A tryptophan, broad, flat and greasy, stands out on the surface where this binder is modelled to sit. Leucines lie near it, and so do several acidic residues, so a binder here has to satisfy both oily and charged neighbors. The target is a putative amidophosphoribosyltransferase, and the binder is a nanobody. Every structure and every change in binding described here is computed by a model; nothing has been measured at the bench.

The target sequence: MDCQPHRKRQVYIWLKNNQTCLLCDEPSDNLHPLCSPCESELPWLLEYCQTCALPLPMAGLTCGHCLKQPPSFEQVIAPWTYQFPVDSLITRFKHQSQWPLGRLLAELLALALRERFDHGLPRPDLLLPVPMAVKRQRQRGYNQAAMLMNWLGRSLQIPTDEHRLLRIQDTVAQQELDARARRRNLLNAFALAPGVSVAGLHLALVDDVLTTGATAESLARLLLRAGARRVDVYCLARTPKPGAPA
The starting nanobody: QVQLVESGGGLVQAGGSLRLSCAASGRDLRFPTMGWFRQAPGKERESVAAISILGIFIHYADSVKGRFTISRDNSKNTVYLQMNSLKPEDTAVYYCAAWGGRFAELIRAADYWGQGTQVTVSS

Backbone model:
Amino acid sequence: MDCQPHRKRQVYIWLKNNQTCLLCDEPSDNLHPLCSPCESELPWLLEYCQTCALPLPMAGLTCGHCLKQPPSFEQVIAPWTYQFPVDSLITRFKHQSQWPLGRLLAELLALALRERFDHGLPRPDLLLPVPMAVKRQRQRGYNQAAMLMNWLGRSLQIPTDEHRLLRIQDTVAQQELDARARRRNLLNAFALAPGVSVAGLHLALVDDVLTTGATAESLARLLLRAGARRVDVYCLARTPKPGAPA
Amino acid sequence: QVQLVESGGGLVQAGGSLRLSCAASGRDLRFPTMGWFRQAPGKERESVAAISILGIFIHYADSVKGRFTISRDNSKNTVYLQMNSLKPEDTAVYYCAAWGGRFAELIRAADYWGQGTQVTVSS
Repeated sequence: MDCQPHRKRQVYIWLKNNQTCLLCDEPSDNLHPLCSPCESELPWLLEYCQTCALPLPMAGLTCGHCLKQPPSFEQVIAPWTYQFPVDSLITRFKHQSQWPLGRLLAELLALALRERFDHGLPRPDLLLPVPMAVKRQRQRGYNQAAMLMNWLGRSLQIPTDEHRLLRIQDTVAQQELDARARRRNLLNAFALAPGVSVAGLHLALVDDVLTTGATAESLARLLLRAGARRVDVYCLARTPKPGAPA
Repeated sequence: QVQLVESGGGLVQAGGSLRLSCAASGRDLRFPTMGWFRQAPGKERESVAAISILGIFIHYADSVKGRFTISRDNSKNTVYLQMNSLKPEDTAVYYCAAWGGRFAELIRAADYWGQGTQVTVSS
């Protein structure tokens, strides 16, 4: 009566993962708390710039900006456009400490990355989080990019390190600069921690949302100058061009 | 306009393998679910396999479980069907299917169909 084969017990454990969908509260009968209708409703990014993941009207393109000024990072991977409901879910994770949502989003990103690795995307040696400004980290008590990175690393079996990259603390004068001066200031806003190396490594930066890519570019330049072999960017969502259709 | 183009069909001896591919082309290629159906001579069209965008939800017909594997490459908007240990009863025209709506019941109402590719398994 208890003589279940090992394979039969594995299947039974799989089927006993009855969870509630975090998006709609309906039952979910898979390993993730996400039902099939809600997976289908997410704003999946399937037509995008091959370099920066900017949403585009056709697959297989590179956007005009990346053609004219190729970024230092090699590729951005984002499963979603920054649109409803993913924008709301990110807000709830990021600002309302709804960590099960953040974990769900990270696990879905991990599935998307695993599919890409299976089809030729090189795996990184190490994940690094985009550093948060020190005063914002004090206000929240955590860095959400580091939380996403740790969930991704566990799911993908990729090493993580949240201490190699530092954000150089701003002086008060830098906070009053205009947008062009801020962009230039971002190129000098980061450093490697003392005594660490990235030489020869394939690195992936982790963040929640990619907007202009300026932060990712600054970090990629820093890492490549320090000897990294390749820098990719993984994020949950990519913002569309202003005025682009949903 | 969306087009689904199958490839990889052909004649194979029983016990052999084939890999079917279905590439989607066109604009607004938003297919949360893609899959395969088949229709043998004198029989109704039946579902073979389907896969959601991240592969969280995968379906196989009982007759193909353990022998067929569905996968997809979202960077190419392509779905694959690896068919191993083929039997004469697998002989059919295989159709690619895609669901373009936000909510889809995988087996009931595909929005787009390919033209089909013949698979023939000789004894």

Numbering simply counts along each chain, not by an antibody scheme. The tryptophan is the target's W44, on a loop with L46 and E47. Helices beside it supply E39, S40, L108, L111, A112 and E115. In the binder, CDR2 covers W44 and the leucines, CDR1 lies near E47, and framework residues D73 and N74 meet E115. Edits are tried in turn on the parent sequence, meaning the best design so far.

What happens if CDR2 loses one carbon, through L54V? The mutant scores below the parent sequence, which stays. In the parent, L54 packs against the target's W44, L108, L111 and A112, and its backbone hydrogen-bonds to E39. The model cannot place the mutant reliably, so its new contacts are unknown. Valine is shorter, and probably fills this greasy patch less well.

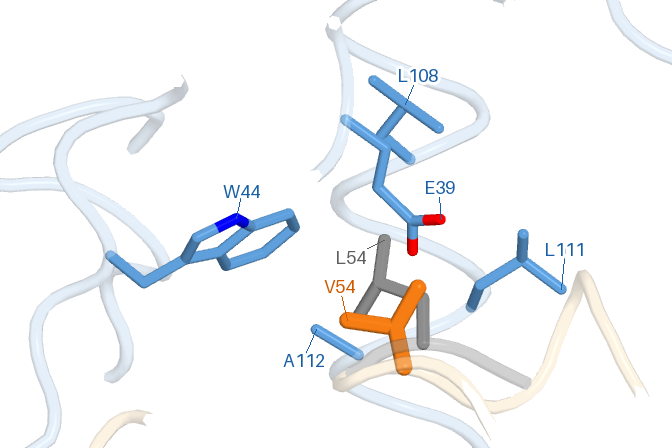
L54V laid onto the earlier design's pose, with the old side chain gray, the new one orange, and target residues E39, W44, L108, L111 and A112 blue. Only one of the repeated predictions is pictured each time, with dashes for its possible hydrogen bonds; a bond that most other predictions lack is treated as absent in the text.

What do L29Y, S52N and F57H do together? The calculation disfavors the mutant, and the parent sequence is kept. L29 sits in CDR1 against the target's E47; in CDR2, S52 hydrogen-bonds to E39, and F57 packs on N30, C35, S36 and E39. No dependable pose replaces these contacts. Asparagine is larger than serine and may crowd E39, but the three edits cannot be separated.

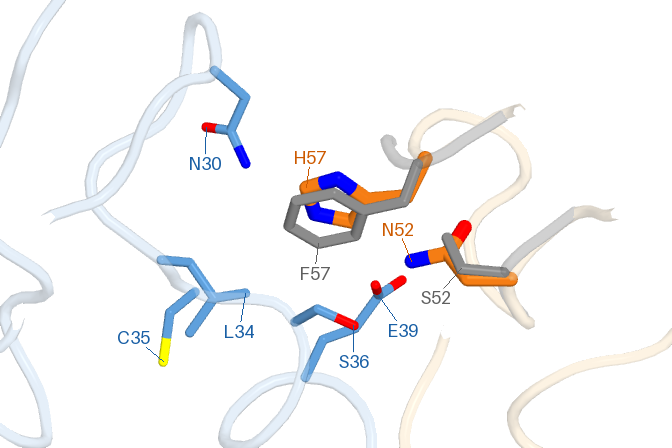
F57H and S52N laid onto the earlier design's pose, near target residues N30, L34, C35, S36 and E39.

Does the pair D28Y and I53H help? It is predicted to diminish binding, so neither edit is carried forward. D28, in CDR1, places a negative charge close to the target's E47, while I53, in CDR2, packs on E39, W44 and L46. The mutant's own contacts cannot be read with confidence. Histidine is more polar than isoleucine, which may suit W44 and L46 poorly; the share owed to D28Y stays open.

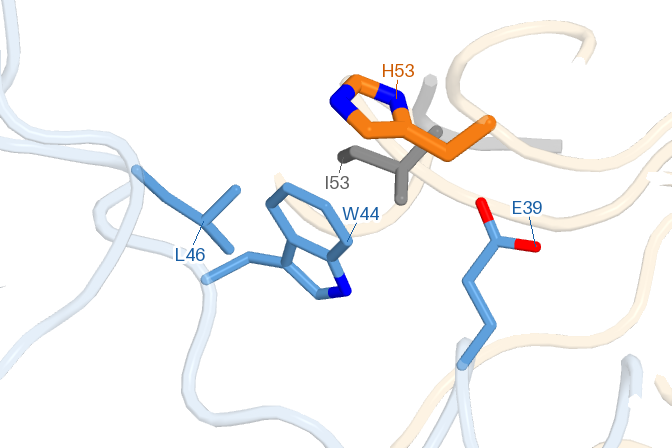
I53H near target residues E39, W44 and L46.

F57Y adds a single hydroxyl to a CDR2 ring. How does it fare? Below the parent sequence, which remains in place. F57 packs among the target's N30, C35, S36 and E39, and the mutant has no trustworthy pose to compare. Since the ring itself is kept, the likeliest culprit is the added hydroxyl, which may not fit there.

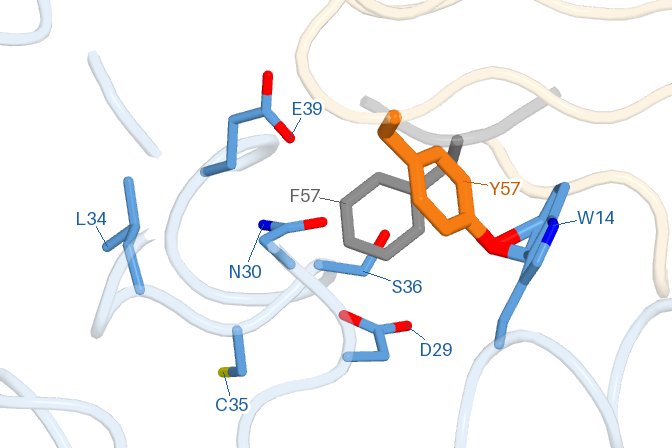
F57Y near target residues W14, D29, N30, L34, C35, S36 and E39.

What if R27, at the start of CDR1, is cut back by R27A? Predicted binding drops, and the arginine stays. R27 only grazes the target's E47 and P57, and the mutant settles into no reliable pose. Losing a positive charge near E47 may matter, though such slight contacts explain the result only in part.

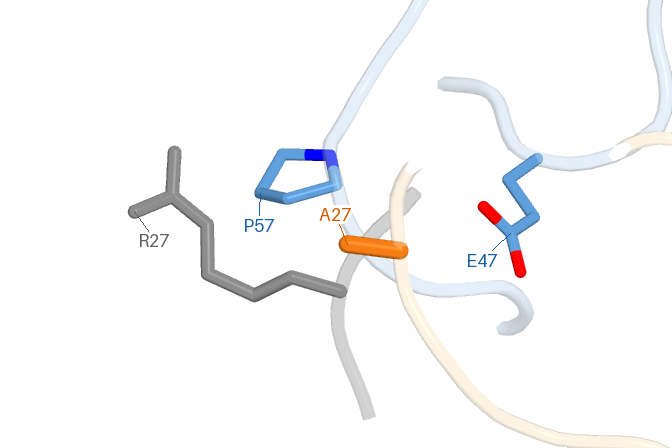
R27A near target residues E47 and P57.

And L29S, a small polar side chain in CDR1 in place of a greasy one? The mutant scores above the parent sequence and becomes the new parent. L29 packs on the target's E47 and hydrogen-bonds to it through its backbone; S29 makes only a faint contact there. R30 gains packing on A59, while D28 loses a backbone hydrogen bond to E47, P32 its packing on S40, and I53 its packing on L46. The tally shows more lost than gained, so it does not account for the improvement; perhaps a greasy leucine was simply a poor partner for a charged glutamate.

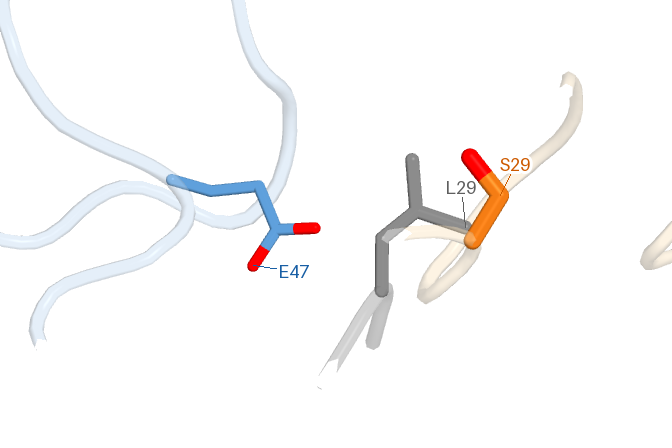
L29S near target residue E47.

Next come I56D in CDR2 with R102N and F103W in CDR3. Are they an improvement? The calculation strongly disfavors them, and all three are dropped. In the parent, I56 packs on the target's L111, R102 packs on E41, and F103 lies loosely near P37, S40 and E41. The mutant's placement is too uncertain to read. A charged aspartate is a plausible misfit against L111, but the edits arrive together and the blame cannot be assigned.

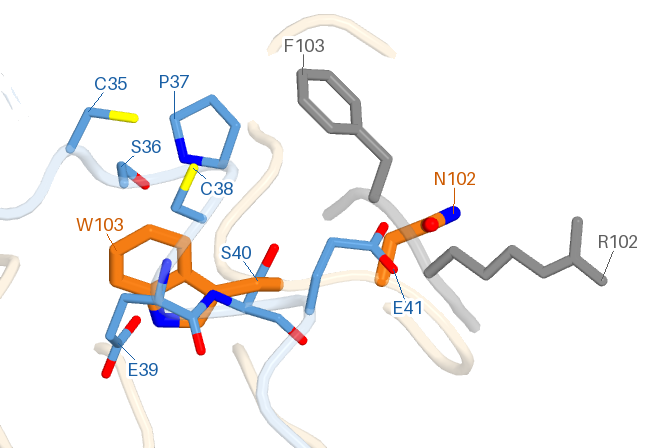
F103W and R102N laid onto the earlier design's pose, near target residues C35, S36, P37, C38, E39, S40 and E41.

How does the trio D28T, F57S and A104L compare? It is predicted to boost binding, and all three edits enter the parent sequence. T28 now packs on the target's E47 without D28's like charge. F57's packing on N30, C35, S36 and E39 gives way to hydrogen bonds from S57 to N30, S36 and E39. L104, like A104, touches S40 only lightly. P32 gains L46 and I56 gains E39, while R30 loses A59 and N74 loses its packing on E115. Serine probably suits these polar neighbors, though no single edit can claim the gain.

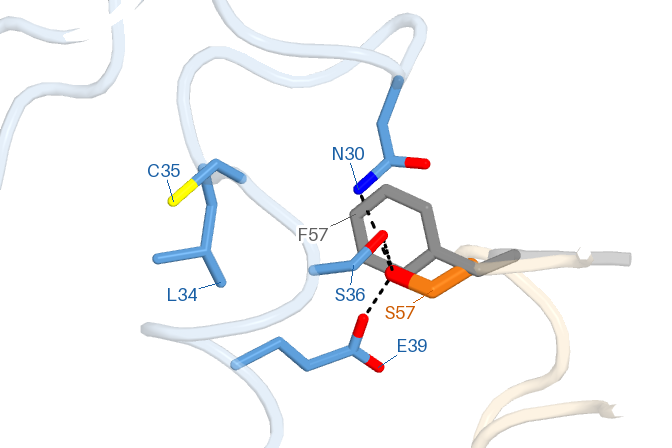
F57S near target residues N30, L34, C35, S36 and E39.

Can CDR1 take R30Q and P32A, along with S52N in CDR2? The mutant falls far below the parent sequence, which is retained. R30 and P32 both pack on the target's L46, and S52 hydrogen-bonds to E39; what replaces them is not reliably modelled. Alanine offers L46 less surface than proline does, one possible cause among three edits.

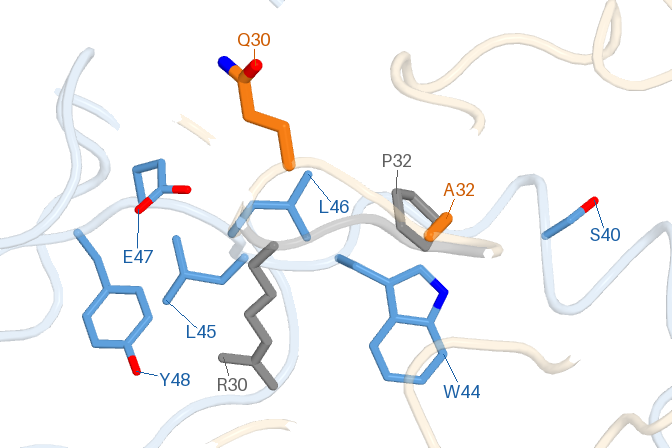
R30Q and P32A laid onto the earlier design's pose, near target residues S40, W44, L45, L46, E47 and Y48.

What follows from placing leucines in both CDR2 and CDR3, as S57L and R102L? A large predicted loss, so the parent sequence stands. S57 hydrogen-bonds to the target's N30, S36 and E39; R102 packs on P43, and its side chain hydrogen-bonds to the backbone of F84. No firm pose emerges for the mutant. Leucine's side chain cannot hydrogen-bond, which would cost both positions, in proportions unknown.

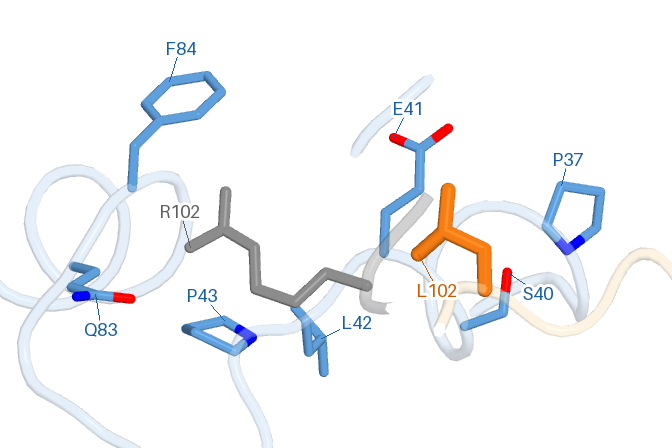
R102L laid onto the earlier design's pose, near target residues P37, S40, E41, L42, P43, Q83 and F84.

Would S57Y, which keeps a hydroxyl but adds a ring, do as well as serine? It scores far below, and S57 is kept. The serine's hydrogen bonds to the target's N30, S36 and E39 have no confidently modelled successor. With this edit made alone, the inference is cleaner: tyrosine's bulk probably does not fit where the small serine now sits.

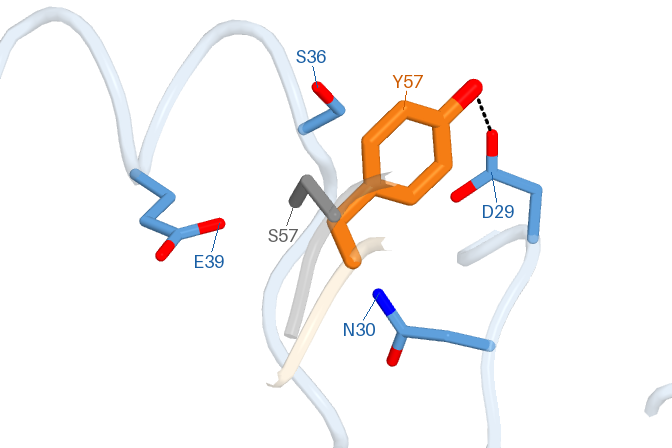
S57Y near target residues D29, N30, S36 and E39.

What about reshaping the greasy face of CDR2 with I53V and I56Y? The calculation disfavors the mutant by a wide margin, and the parent sequence is unchanged. I53 packs on the target's W44, and I56 on E39, L108 and L111. The new arrangement cannot be trusted. One side chain shrinks and the other grows, so a poorer fit in size is a reasonable guess, without showing which edit matters more.

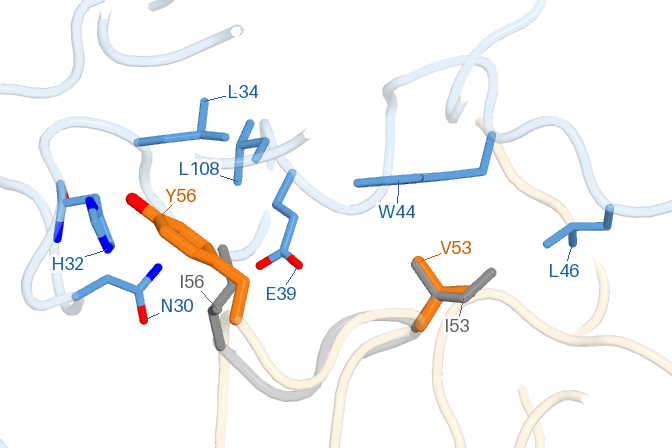
I56Y and I53V near target residues N30, H32, L34, E39, W44, L46 and L108.

Do L54V and I56V, joined by L104N in CDR3, fare any better? The mutant is predicted to bind less well, and the parent sequence holds. Here its contacts can be read, in a shifted pose. L54 packs on the target's W44, L108 and A112; V54 keeps W44, adds L111 and a backbone hydrogen bond to E39, but loses L108 and A112. I56 trades E39, L108 and L111 for N30, L34 and E39. L104's faint touch moves from S40 to P37, and P32 loses L46. Both shorter valines leave L108, perhaps for lack of reach.

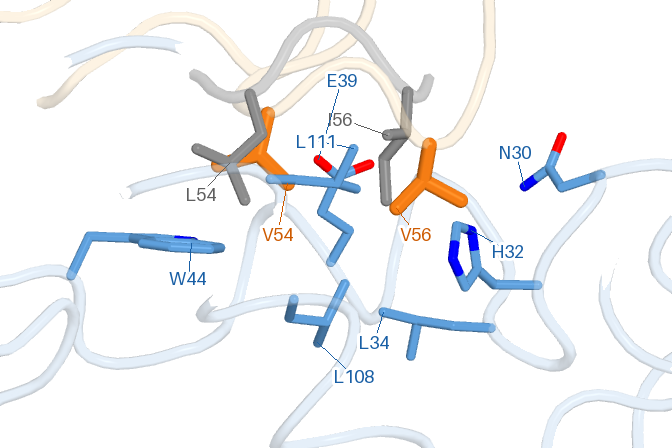
I56V and L54V near target residues N30, H32, L34, E39, W44, L108 and L111.

F103G and L106E change two CDR3 residues that have no steady contact with the target. Does that matter? The mutant scores above the parent sequence and replaces it. The pose shifts: G103 lies lightly near the target's S36 and P37, while E106 still meets nothing steadily. In CDR1, T28 gains hydrogen bonds to E47 through both backbone and side chain, and S29's side chain reaches the backbone of W44. P32 loses L46, and S57 loses S36. Removing the bulky ring at 103 may permit the shift, but the edits are not separated.

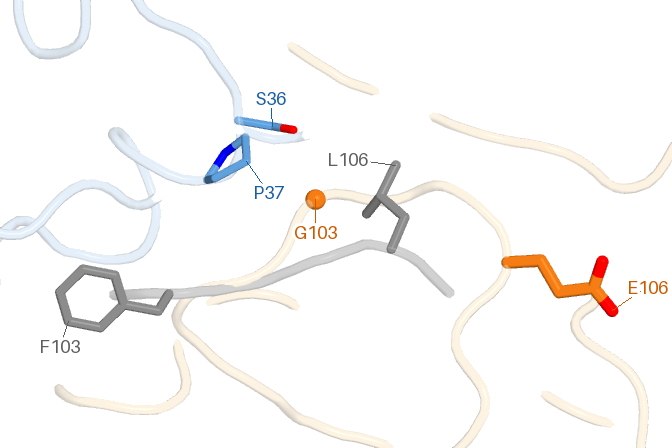
F103G and L106E, with the old binder laid onto the new pose, near target residues S36 and P37.

Finally for CDR3, what do W99K and E105F bring? Predicted binding improves, and both edits are carried forward. Neither position steadily touches the target before or after, yet the pose shifts again. P32 regains L46, S57 regains S36, and R102's side chain hydrogen-bonds to the backbone of E41. The new CDR1 hydrogen bonds of T28 and S29 to E47 and W44 disappear. Direct contacts do not explain the gain; an effect on the shape of CDR3 is possible.

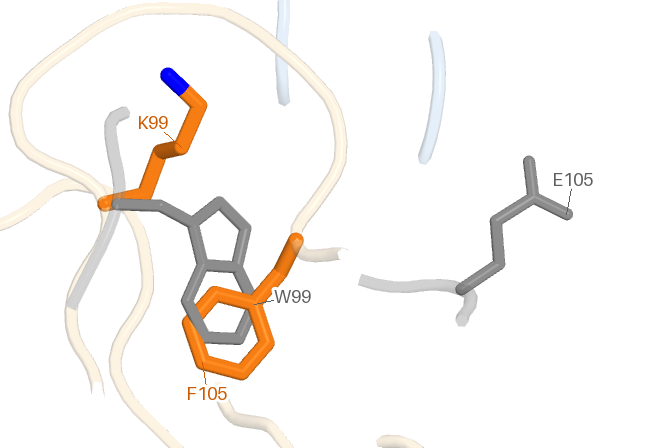
E105F and W99K, with the old binder laid onto the new pose and no target residue close enough to be drawn.

This last mutant is the overall best, and its predicted binding is far above that of the starting nanobody.

The final design: QVQLVESGGGLVQAGGSLRLSCAASGRTSRFPTMGWFRQAPGKERESVAAISILGISIHYADSVKGRFTISRDNSKNTVYLQMNSLKPEDTAVYYCAAKGGRGLFEIRAADYWGQGTQVTVSS

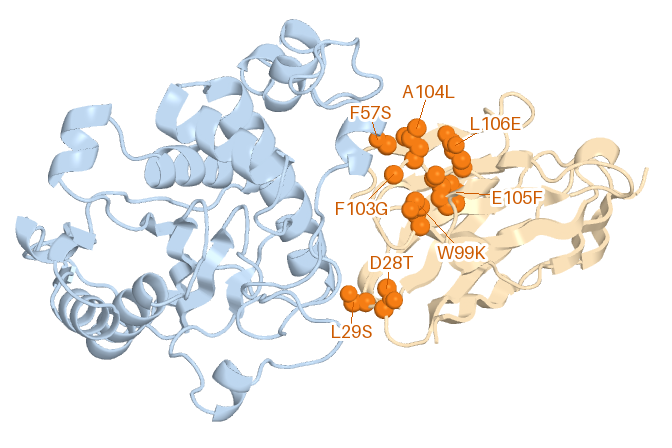
The whole final complex, with the target pale blue, the binder pale orange, and the side chains that differ from the start shown as orange spheres.

What, then, does this target want from a binder? The predictions favor a greasy CDR2 ridge: L54 on W44 and A112, I53 on W44, and I56 on L108 and E39. Valine at 54 loses both alone and in company; the replacements tried at 53 and 56 also lose, but always alongside other edits. Beside the ridge, polar residues answer polar ones. S52 hydrogen-bonds to E39, and asparagine there appears only in losing combinations. At 57 the small serine, bonded to N30, S36 and E39, is favored, while tyrosine loses on its own and leucine loses in a pair.

In CDR1, a small polar residue at 29 is favored over leucine, and R27 is worth keeping. Threonine at 28 arrives in a winning group and relieves a like charge near E47. In CDR3, R102 is best left as a long, positively charged side chain near E41, P43, Q83 and F84, though its replacements were never tested alone. Glycine at 103 and the edits at 99, 105 and 106 come with gains whose causes remain unresolved. What to avoid, as far as the predictions go, is bulk at 57, trimming at 54, and a negative charge facing E47.